Redesigning a nanobody against a thioredoxin-like fold protein

The target is a thioredoxin-like fold domain-containing protein from Bacillota.

Target sequence: MKKVLMMIQESCPYCRQALRMMDELKEERPEYKAVEVKIVDENREKALADSLDYWYVPTYFVDGVKVHEGVPTMEKVRKVYEKALN

Starting nanobody, with both chains numbered sequentially as shown: QVQLQESGGGLVQTGGSLRLSCKASGRPRRIYAMAWSRQAPGKQREFVASISGYDGSTYYSGSVKGRFTVSRDNAKETVYLQMNDLKPEDSAVYYCAATTSFTSPGLLEDYTYWGRGTQVTVSS

This is the structural model for those sequences.
């Protein structure tokens, strides 16, 4: 089981959309609930955010590898979960 | 740190045109919008135009709408301000700015990176 880091900004509507998609995906496929996603606000953890190679929230890293960045879709968020399970 | 460098200012006659450029350098990560502002002598800095880093949406102050166009290159390192039908009232130092926040386009206090400015002078 790979570890997932999700960078967000509290005021970002795309981050809120991504979080809703995560909830929907976990209802659709319960095994996704086993994936631990650490959610970090880039404005609250500026030093961590500065150390990471990304341009826009929301961004997902799986075992330190960027898997998704920017405007989310259900399929893009599903791929994050699939990458974490495999 | 992000550095912003404006260019393209100068002297132009009323009714003329200029194109300003702003190049972002350093590590321009988490820049959610870039904007142009201006300040004339004895006046407060005012918002001119902005462009979103996400979808390229643009916003303009009422004083320039229809005359000025903000745009961004595909590499997203350079933002432009095309200024047409220039008036003496447009004379000012024009500043490029960038923000790390999702915020209202015209809210200049949320812009944390600022260029040195480029002078635009519109003669009668």
């Amino acid at each position: 089981m790979k570890k997932v880091l999700m960078m967000i900004q509290e005021s970002c509507p795309y981050c809120r959309q991504a979080l809703r998609m995560m909830d929907e995906l976990k209802e659709e496929r319960p095994e996704y609930k086993a994936v631990e996603v650490k959610i970090v606000d880039e404005n609250r953890e500026k030093a961590l955010a500065d150390s990471l190679d990304y341009w826009y929230v929301p961004t997902y890293f799986v075992d330190g590898v960027k898997v998704h960045e920017g405007v989310p879709t259900m399929e893009k968020v599903r791929k994050v979960y699939e990458k974490a399970l495999n | 740190q992000v550095q912003l460098q404006e260019s393209g200012g100068g002297l132009v006659q009323t009714g003329g045109s200029l194109r300003l450029s702003c190049k972002a350098s350093g590590r321009p990560r988490r820049i959610y919008a870039m904007a142009w502002s201006r300040q004339a002598p004895g006046k407060q800095r005012e918002f001119v135009a902005s462009i979103s880093g996400y979808d390229g949406s643009t916003y303009y102050s009422g004083s320039v709408k229809g005359r000025f166009t903000v745009s961004r290159d595909n590499a997203k390192e350079t933002v432009y301000l095309q200024m047409n039908d220039l008036k003496p009232e447009d004379s000012a130092v024009y500043y490029c700015a960038a923000t790390t926040s999702f915020t209202s386009p015209g809210l200049l206090e949320d812009y944390t990176y600022w260029g040195r400015g480029t002078q635009v002078t519109v003669s009668s």

Every structure, contact and change in binding described here is computed by a model; none of it has been measured in an experiment.

The first design combines Pro28Val + Arg30Lys + Tyr54His + Ser101Asn. In the starting binder, Pro28 in CDR1 only grazes the target's Trp55. Arg30, also in CDR1, packs on Glu42, Ala49 and Tyr54, forms a salt bridge with Asp50 and shares a backbone-to-backbone hydrogen bond with Trp55. Tyr54 in CDR2 lies against Tyr14, Tyr56 and Val71, and its side chain hydrogen-bonds to the backbone of Val57. Ser101 in CDR3 has slight contact with Gln9. The four edits together make a poorer predicted binder, so the starting design remains the incumbent. The model settles on no reliable placement for the variant, so its new contacts cannot be read. One possible contributor is His54, which is more polar than tyrosine and less suited to a largely nonpolar patch, but the edits cannot be separated.

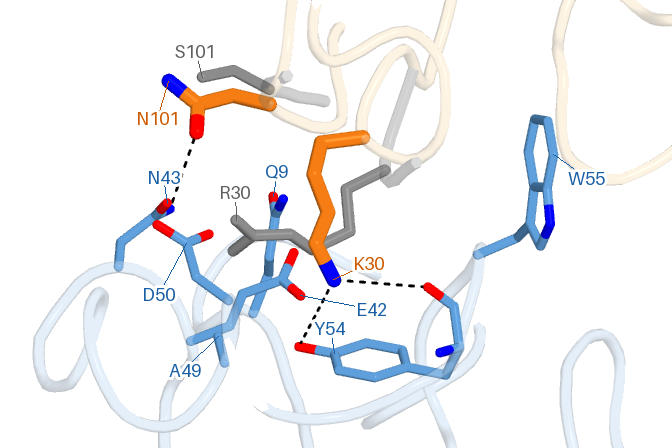
Arg30Lys and Ser101Asn near target residues Gln9, Glu42, Asp50 and Trp55, with the old side chains gray, the new ones orange and the target's residues blue. Here and below, any dashes link polar atoms that lie close in one sampled model; the discussion ignores those that don't recur across predictions.

The next design changes one CDR1 residue, Arg29Tyr. In the incumbent, the Arg29 side chain hydrogen-bonds to the backbone of the target's Asp50 and Leu52 and packs on Trp55. The edit is predicted to weaken binding, and the incumbent stays. The predicted complex is too uncertain to show what Tyr29 touches. Tyrosine could offer an aromatic surface to Trp55, but it lacks arginine's positive charge, which probably suits a loop containing Asp50 and Asp53.

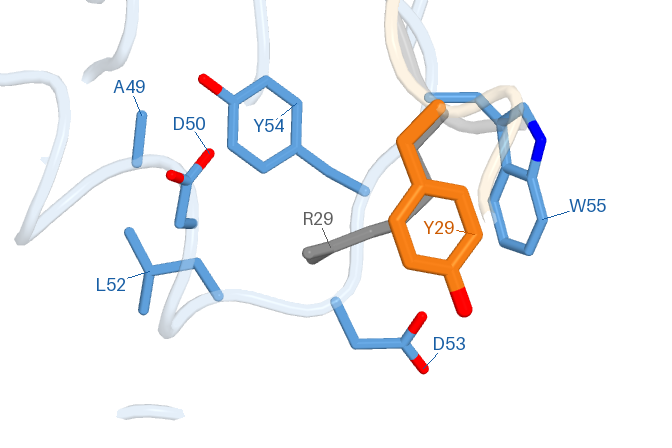
Arg29Tyr beside target residues Asp50, Leu52, Asp53 and Trp55.

Pro28Phe + Ser101Phe + Phe102Pro comes next. Pro28 and Ser101 make only slight contact, with Trp55 and Gln9 respectively. Phe102 in CDR3 does more: its backbone hydrogen-bonds to Gln9 while its ring packs on Cys12 and Tyr14. Predicted binding is weaker with the three edits, and they are dropped. No dependable new interface emerges. Proline at 102 is smaller and has no aromatic ring, so it probably covers Cys12 and Tyr14 less well; the share owed to the two added phenylalanines is unknown.

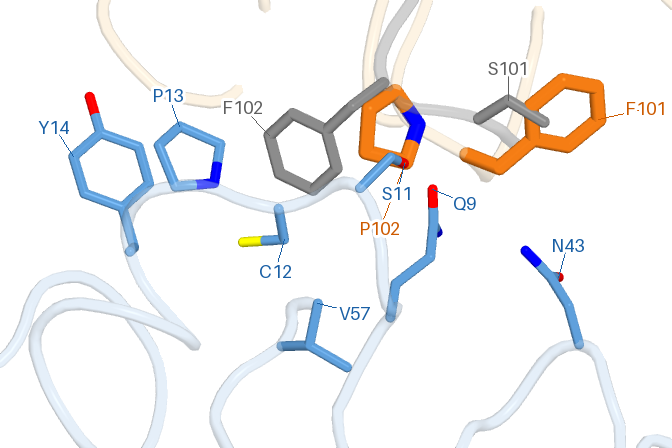
Phe102Pro and Ser101Phe, laid onto the earlier design's pose, near target residues Gln9, Cys12, Tyr14 and Asn43.

The following design carries Pro28Glu + Arg29Ser + Tyr54Trp. It alters the light contact of Pro28 with Trp55, the Arg29 side-chain bonds to the backbone of Asp50 and Leu52, and the packing of Tyr54 on Tyr14, Tyr56 and Val71. The combination is predicted to bind worse, leaving the incumbent in place. The model cannot position this variant with confidence either. Two of the edits shift charge the same way, one adding a negative side chain and the other removing a positive one, which is likely unfavorable beside the target's Asp50 and Asp53. The effect of Trp54 cannot be isolated.

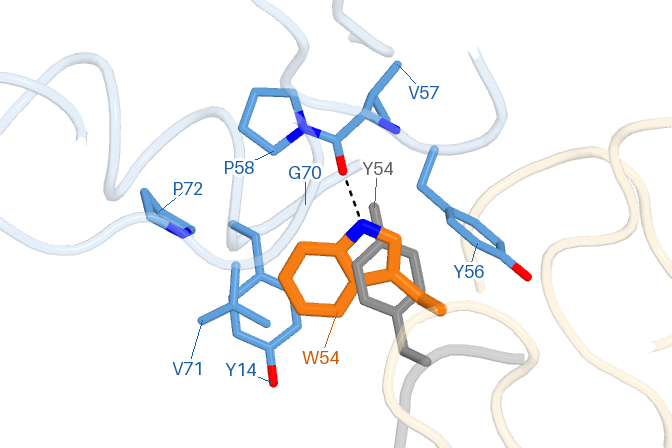
Tyr54Trp near target residues Tyr14, Tyr56, Val57 and Val71.

Thr100Ser is a small edit in CDR3. Thr100 meets the target through its backbone, which hydrogen-bonds to Gln9. The edit is predicted to be tolerated, with binding about the same, and the incumbent is kept. Ser100 makes the same backbone hydrogen bond to Gln9. That fits the chemistry: the contact does not depend on the side chain, and serine is also small and carries a hydroxyl.

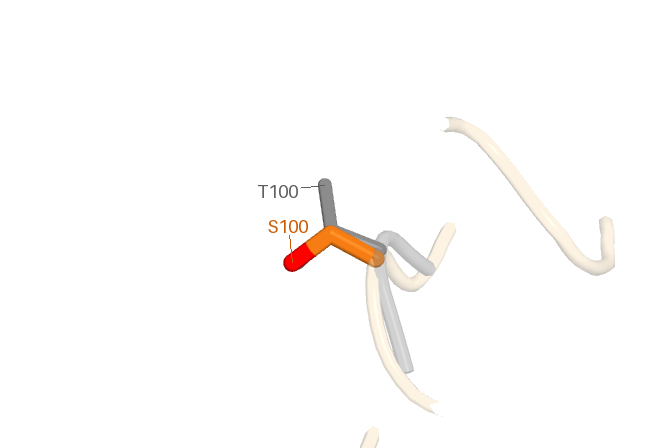
Thr100Ser in CDR3, where no target residue is close enough to be drawn.

The next design brings together Ile31Thr + Tyr32Ala + Gly53Tyr + Thr100Ser. Ile31 in CDR1 and Gly53 in CDR2 each make slight contact with Tyr56. Tyr32 is much more engaged: it packs on Glu42, Tyr56 and Val57, and its side chain hydrogen-bonds to Glu42 and to the backbone of Val57. Thr100 again contributes its backbone bond to Gln9. As a set, these edits are predicted to be damaging and are not carried forward. The variant's contacts remain unresolved. Alanine at 32 has neither the ring nor the hydroxyl of tyrosine, a likely handicap at such a busy position. Thr100Ser, neutral when tried alone, is a less likely cause.

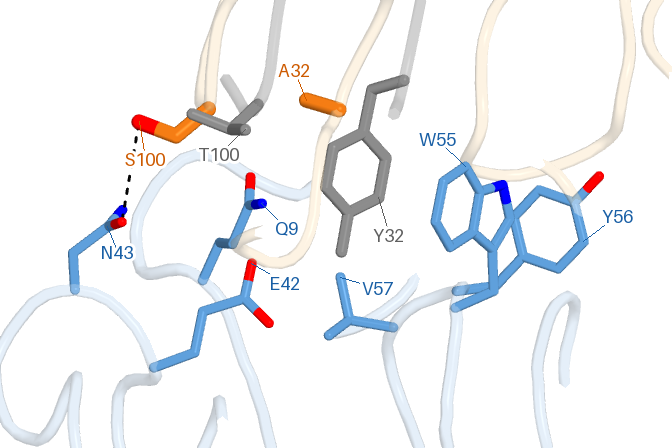
Tyr32Ala and Thr100Ser near target residues Gln9, Glu42, Tyr56 and Val57.

Pro28Met + Tyr32Lys + Phe102Tyr touches both CDR1 and CDR3. Pro28 grazes Trp55; Tyr32 packs on and hydrogen-bonds with the Glu42 and Val57 region; Phe102 packs on Cys12 and Tyr14 and bonds to Gln9 through its backbone. This design is a poorer predicted binder, and the incumbent survives unchanged. Its placement on the target is not trustworthy enough to list new contacts. Lysine could be attracted to Glu42, but it has no aromatic ring to lay against Tyr56 and Val57, which may outweigh the charge. The other two edits may contribute too.

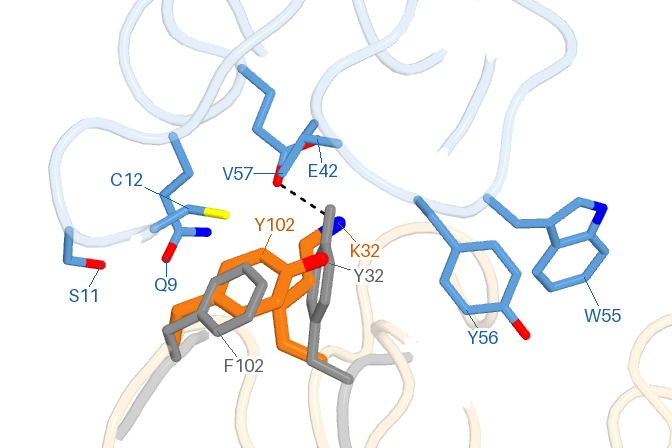
Phe102Tyr and Tyr32Lys near target residues Cys12, Glu42, Tyr56 and Val57.

Four edits follow: Pro28Tyr + Tyr32Phe + Tyr54Ala + Phe102Leu. Besides the marginal Pro28, they change three side chains with substantial contacts: Tyr32 on Glu42, Tyr56 and Val57; Tyr54 on Tyr14, Tyr56 and Val71; and Phe102 on Cys12 and Tyr14. Predicted binding is weaker, so none of the four is retained. The modelled complex gives no firm account of the replacements. Alanine at 54 is probably too small to fill the space beside Tyr14 and Tyr56, although the loss cannot be assigned to it alone.

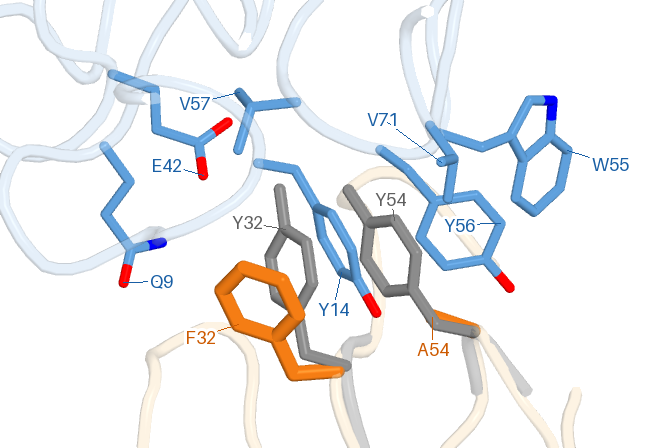
Tyr54Ala and Tyr32Phe, laid onto the earlier design's pose, near target residues Tyr14, Glu42, Tyr56 and Val71.

Thr112Asp is tried alone, near the end of CDR3. Thr112 has no steady contact with the target. The edit leaves predicted binding about the same, and the incumbent is kept. Asp112 does not reach the target steadily either, so a new negative charge here probably sits too far from the interface to matter much.

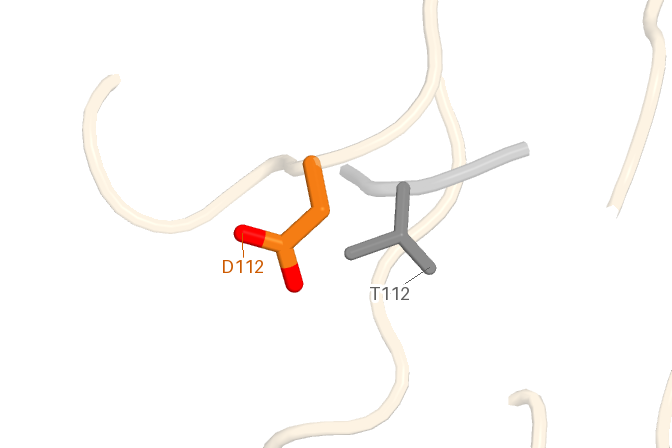
Thr112Asp in CDR3, with no target residue close enough to be drawn.

Next comes Arg30Lys + Tyr32Trp + Ser101Asp + Phe102Ser. Arg30 holds a salt bridge with Asp50 and packs on Glu42, Ala49 and Tyr54; Tyr32 covers Glu42, Tyr56 and Val57; Ser101 brushes Gln9; Phe102 packs on Cys12 and Tyr14. The design is predicted to bind worse and is set aside. Its interface cannot be described reliably. Serine at 102 is small and polar, so it likely gives up much of the nonpolar cover that phenylalanine supplies, while the separate effects of the other edits stay hidden.

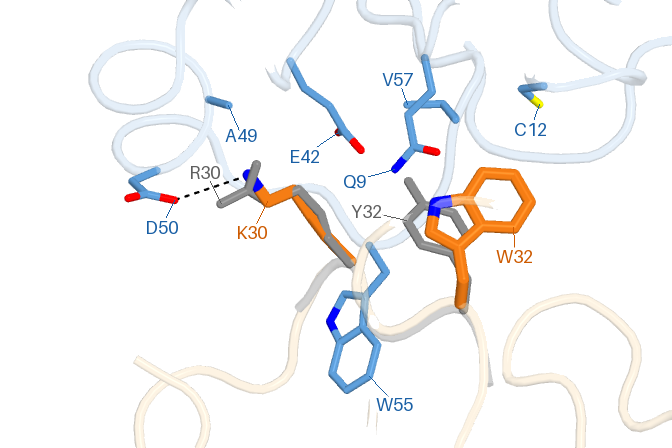
Arg30Lys and Tyr32Trp near target residues Glu42, Ala49, Asp50 and Trp55.

Tyr32Phe + Asp55Asn + Ser101Leu + Phe102Tyr revisits several of these positions. Tyr32 and Phe102 hold the contacts already described, Ser101 is marginal, and Asp55 in CDR2 has no steady target contact in the incumbent. The group is predicted to weaken binding, and the incumbent again stands. No convincing arrangement of the new side chains appears. Phe32 keeps the aromatic ring but lacks the hydroxyl, so it cannot replace the side-chain hydrogen bonds to Glu42 and the Val57 backbone. That is a plausible cost, not an isolated cause.

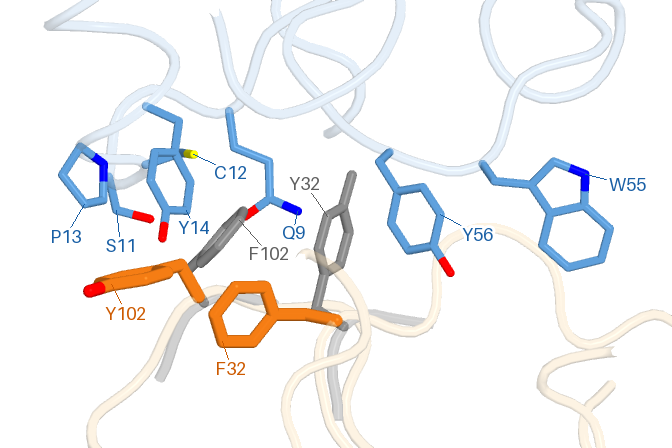
Phe102Tyr and Tyr32Phe near target residues Gln9, Cys12, Tyr14 and Tyr56.

Pro28Thr is a single edit in CDR1, where Pro28 only grazes Trp55. It is predicted to strengthen binding by a large margin, and the design with Thr28 becomes the incumbent. Thr28 itself still has only slight contact with Trp55. The visible gains are next door: Arg27 forms a salt bridge with Asp50, and the Ile31 backbone hydrogen-bonds to Tyr56. Replacing rigid proline may let the loop settle more favorably, an indirect effect that the contacts suggest but do not prove.

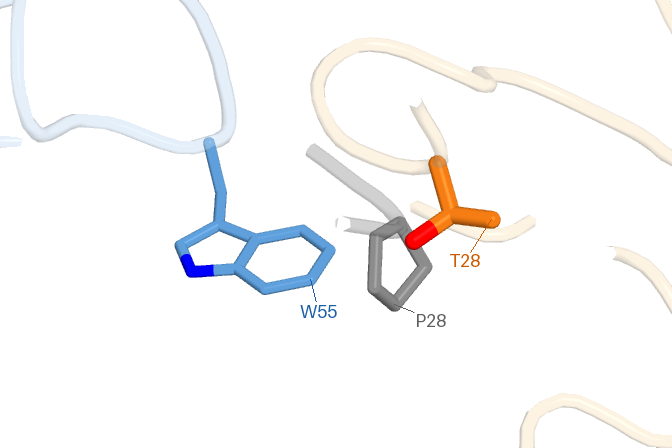
Pro28Thr beside target residue Trp55.

On that background, Ser52Asn + Tyr54Leu + Ser101Asn + Asp110Gly is tested. Tyr54 packs on Tyr14, Tyr56 and Val71, with side-chain hydrogen bonds to the backbone of Val57 and Val71. Ser101 lightly touches Gln9 and Asn43. Ser52 in CDR2 and Asp110 in CDR3 have no steady target contact. The combination is a better predicted binder and becomes the incumbent. Leu54 gives up the hydrogen bonds but packs on Tyr14, Tyr56 and Gly70, while Asn101 hydrogen-bonds to Asn43. Elsewhere, Asp55 gains a hydrogen bond to Tyr14, Lys76 packs on Tyr56 and Phe102 on Gln9; the Ile31 backbone bond to Tyr56 is lost. Leucine's nonpolar side chain plausibly suits this patch, but the gain belongs to the four edits together.

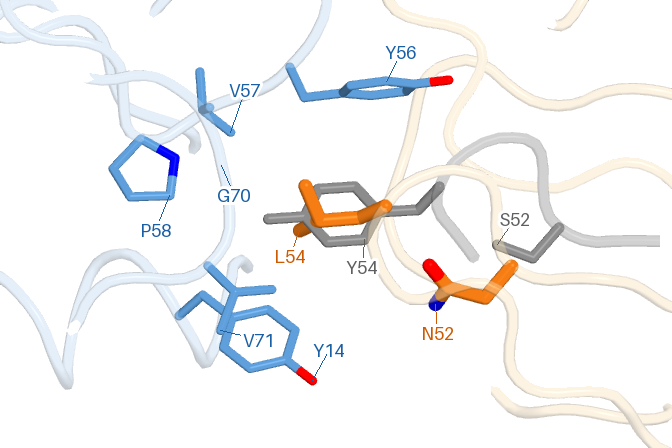
Tyr54Leu and Ser52Asn near target residues Tyr14, Tyr56, Gly70 and Val71.

The next design is Gly53Leu + Leu54Ile + Asp55Lys + Asn101Tyr. In the incumbent, the Gly53 backbone hydrogen-bonds to Tyr56, Leu54 packs on Tyr14, Tyr56 and Gly70, Asp55 hydrogen-bonds to Tyr14, and Asn101 hydrogen-bonds to Asn43. Predicted binding is far weaker with all four changed, so the incumbent holds. The model offers no stable view of the altered interface. Leucine adds bulk where glycine has no side chain, which may crowd the contact with Tyr56, but any of the four could share the blame.

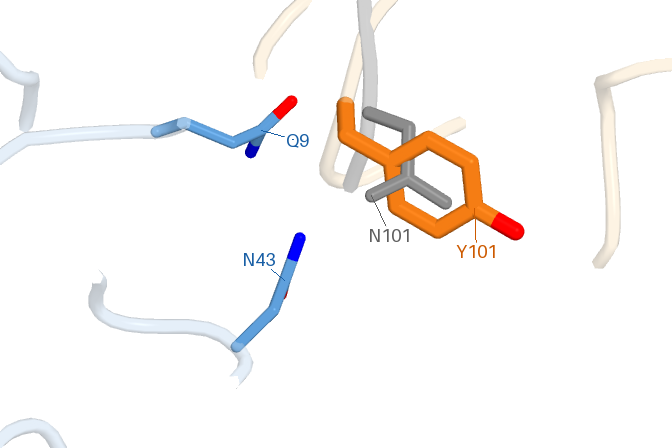
Asn101Tyr, laid onto the earlier design's pose, near target residues Gln9 and Asn43.

Ala33Leu + Leu107Arg + Thr112Asp involves one CDR1 and two CDR3 residues, none with steady target contact. Together they are predicted to be advantageous, and all three enter the incumbent. Leu33, Arg107 and Asp112 still make no steady contact, so the interface does not explain the gain. Thr112Asp was neutral alone in the starting design, which hints that the benefit lies with the other two or with the combination.

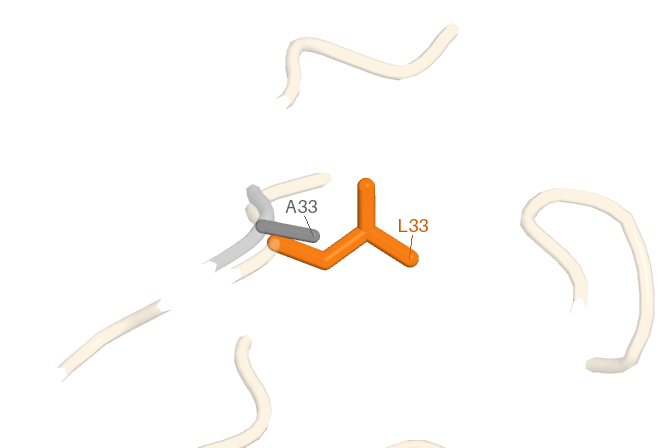
Ala33Leu in CDR1, with no target residue close enough to be drawn.

Gly53Tyr now appears alone. Gly53 in CDR2 makes slight contact with Tyr56 in this incumbent. The edit is predicted to be severely damaging and is rejected. Tyr53 does pack on Tyr56, but Arg72 loses its hydrogen bond to Tyr56 and Lys76 its packing on Trp55. The bulky ring probably displaces these framework contacts, gaining one interaction at the expense of others.

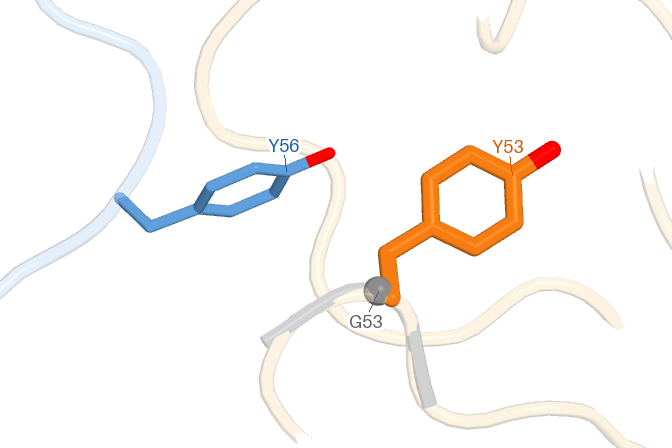
Gly53Tyr beside target residue Tyr56.

Thr28Glu + Thr100Gln + Asn101His + Phe102Leu follows. Thr28 grazes Trp55, the Thr100 backbone bonds to Gln9, Asn101 hydrogen-bonds to Asn43, and Phe102 packs on Gln9, Ser11, Cys12, Pro13 and Val57. This set is predicted to bind far worse, and the incumbent is unchanged. Glu28 packs on Trp55 and Gln100 keeps the backbone bond, but His101 only skims Gln9 and Asn43. Leu102 packs on Cys12 alone, with a backbone bond to Gln9, and Arg30 loses its side-chain bond to the Ala49 backbone. The smaller, nonaromatic Leu102 likely accounts for some of the lost packing, though not provably for the whole decline.

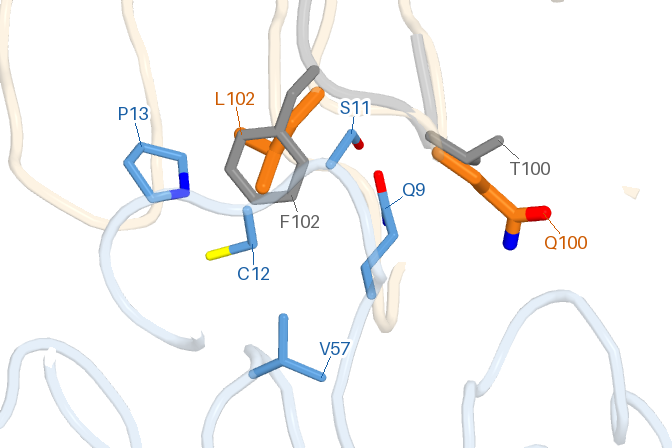
Phe102Leu and Thr100Gln near target residues Gln9, Ser11, Cys12, Pro13 and Val57.

The best design overall is therefore the incumbent carrying Pro28Thr, Ala33Leu, Ser52Asn, Tyr54Leu, Ser101Asn, Leu107Arg, Asp110Gly and Thr112Asp, predicted to bind far better than the start.

Final binder sequence: QVQLQESGGGLVQTGGSLRLSCKASGRTRRIYLMAWSRQAPGKQREFVASINGLDGSTYYSGSVKGRFTVSRDNAKETVYLQMNDLKPEDSAVYYCAATTNFTSPGRLEGYDYWGRGTQVTVSS

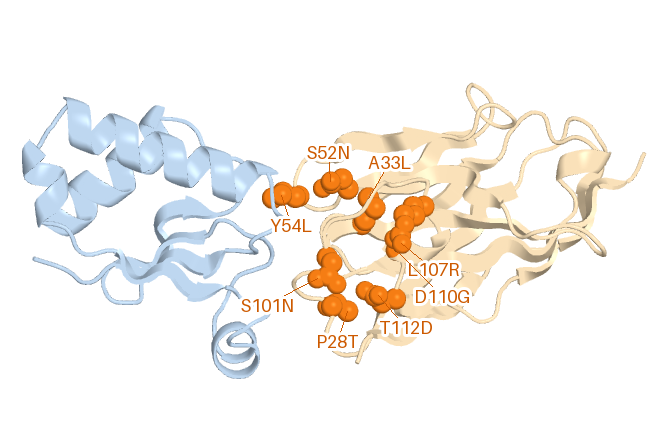
The whole final complex, with the target pale blue, the binder pale orange and the side chains that differ from the start shown as orange spheres.

For this target, the predictions favor positive charge from CDR1 against the acidic stretch around Glu42, Asp50 and Asp53. Arg29 is the clearer case, since replacing it alone weakens predicted binding; Arg30 was changed only in groups, but even lysine never appears in a successful one. Tyr32 supplies both a ring and a hydroxyl, and every group that replaces it does worse. At 28, threonine is favored over proline, and glutamate is best avoided. In CDR2, a mid-sized nonpolar residue such as Leu54 appears to suit the patch around Tyr14 and Tyr56, while Gly53 should stay small. Asp55 is worth keeping for its bond to Tyr14, though its changes were never isolated. In CDR3, the predictions favor Phe102 as a broad aromatic contact and Asn101 as a polar partner for Asn43, both with the doubt that comes from grouped edits. Position 100 works through its backbone and tolerates serine. Away from the contacts, Thr112Asp is neutral alone, and the gain that arrived with Leu33 and Arg107 remains unexplained.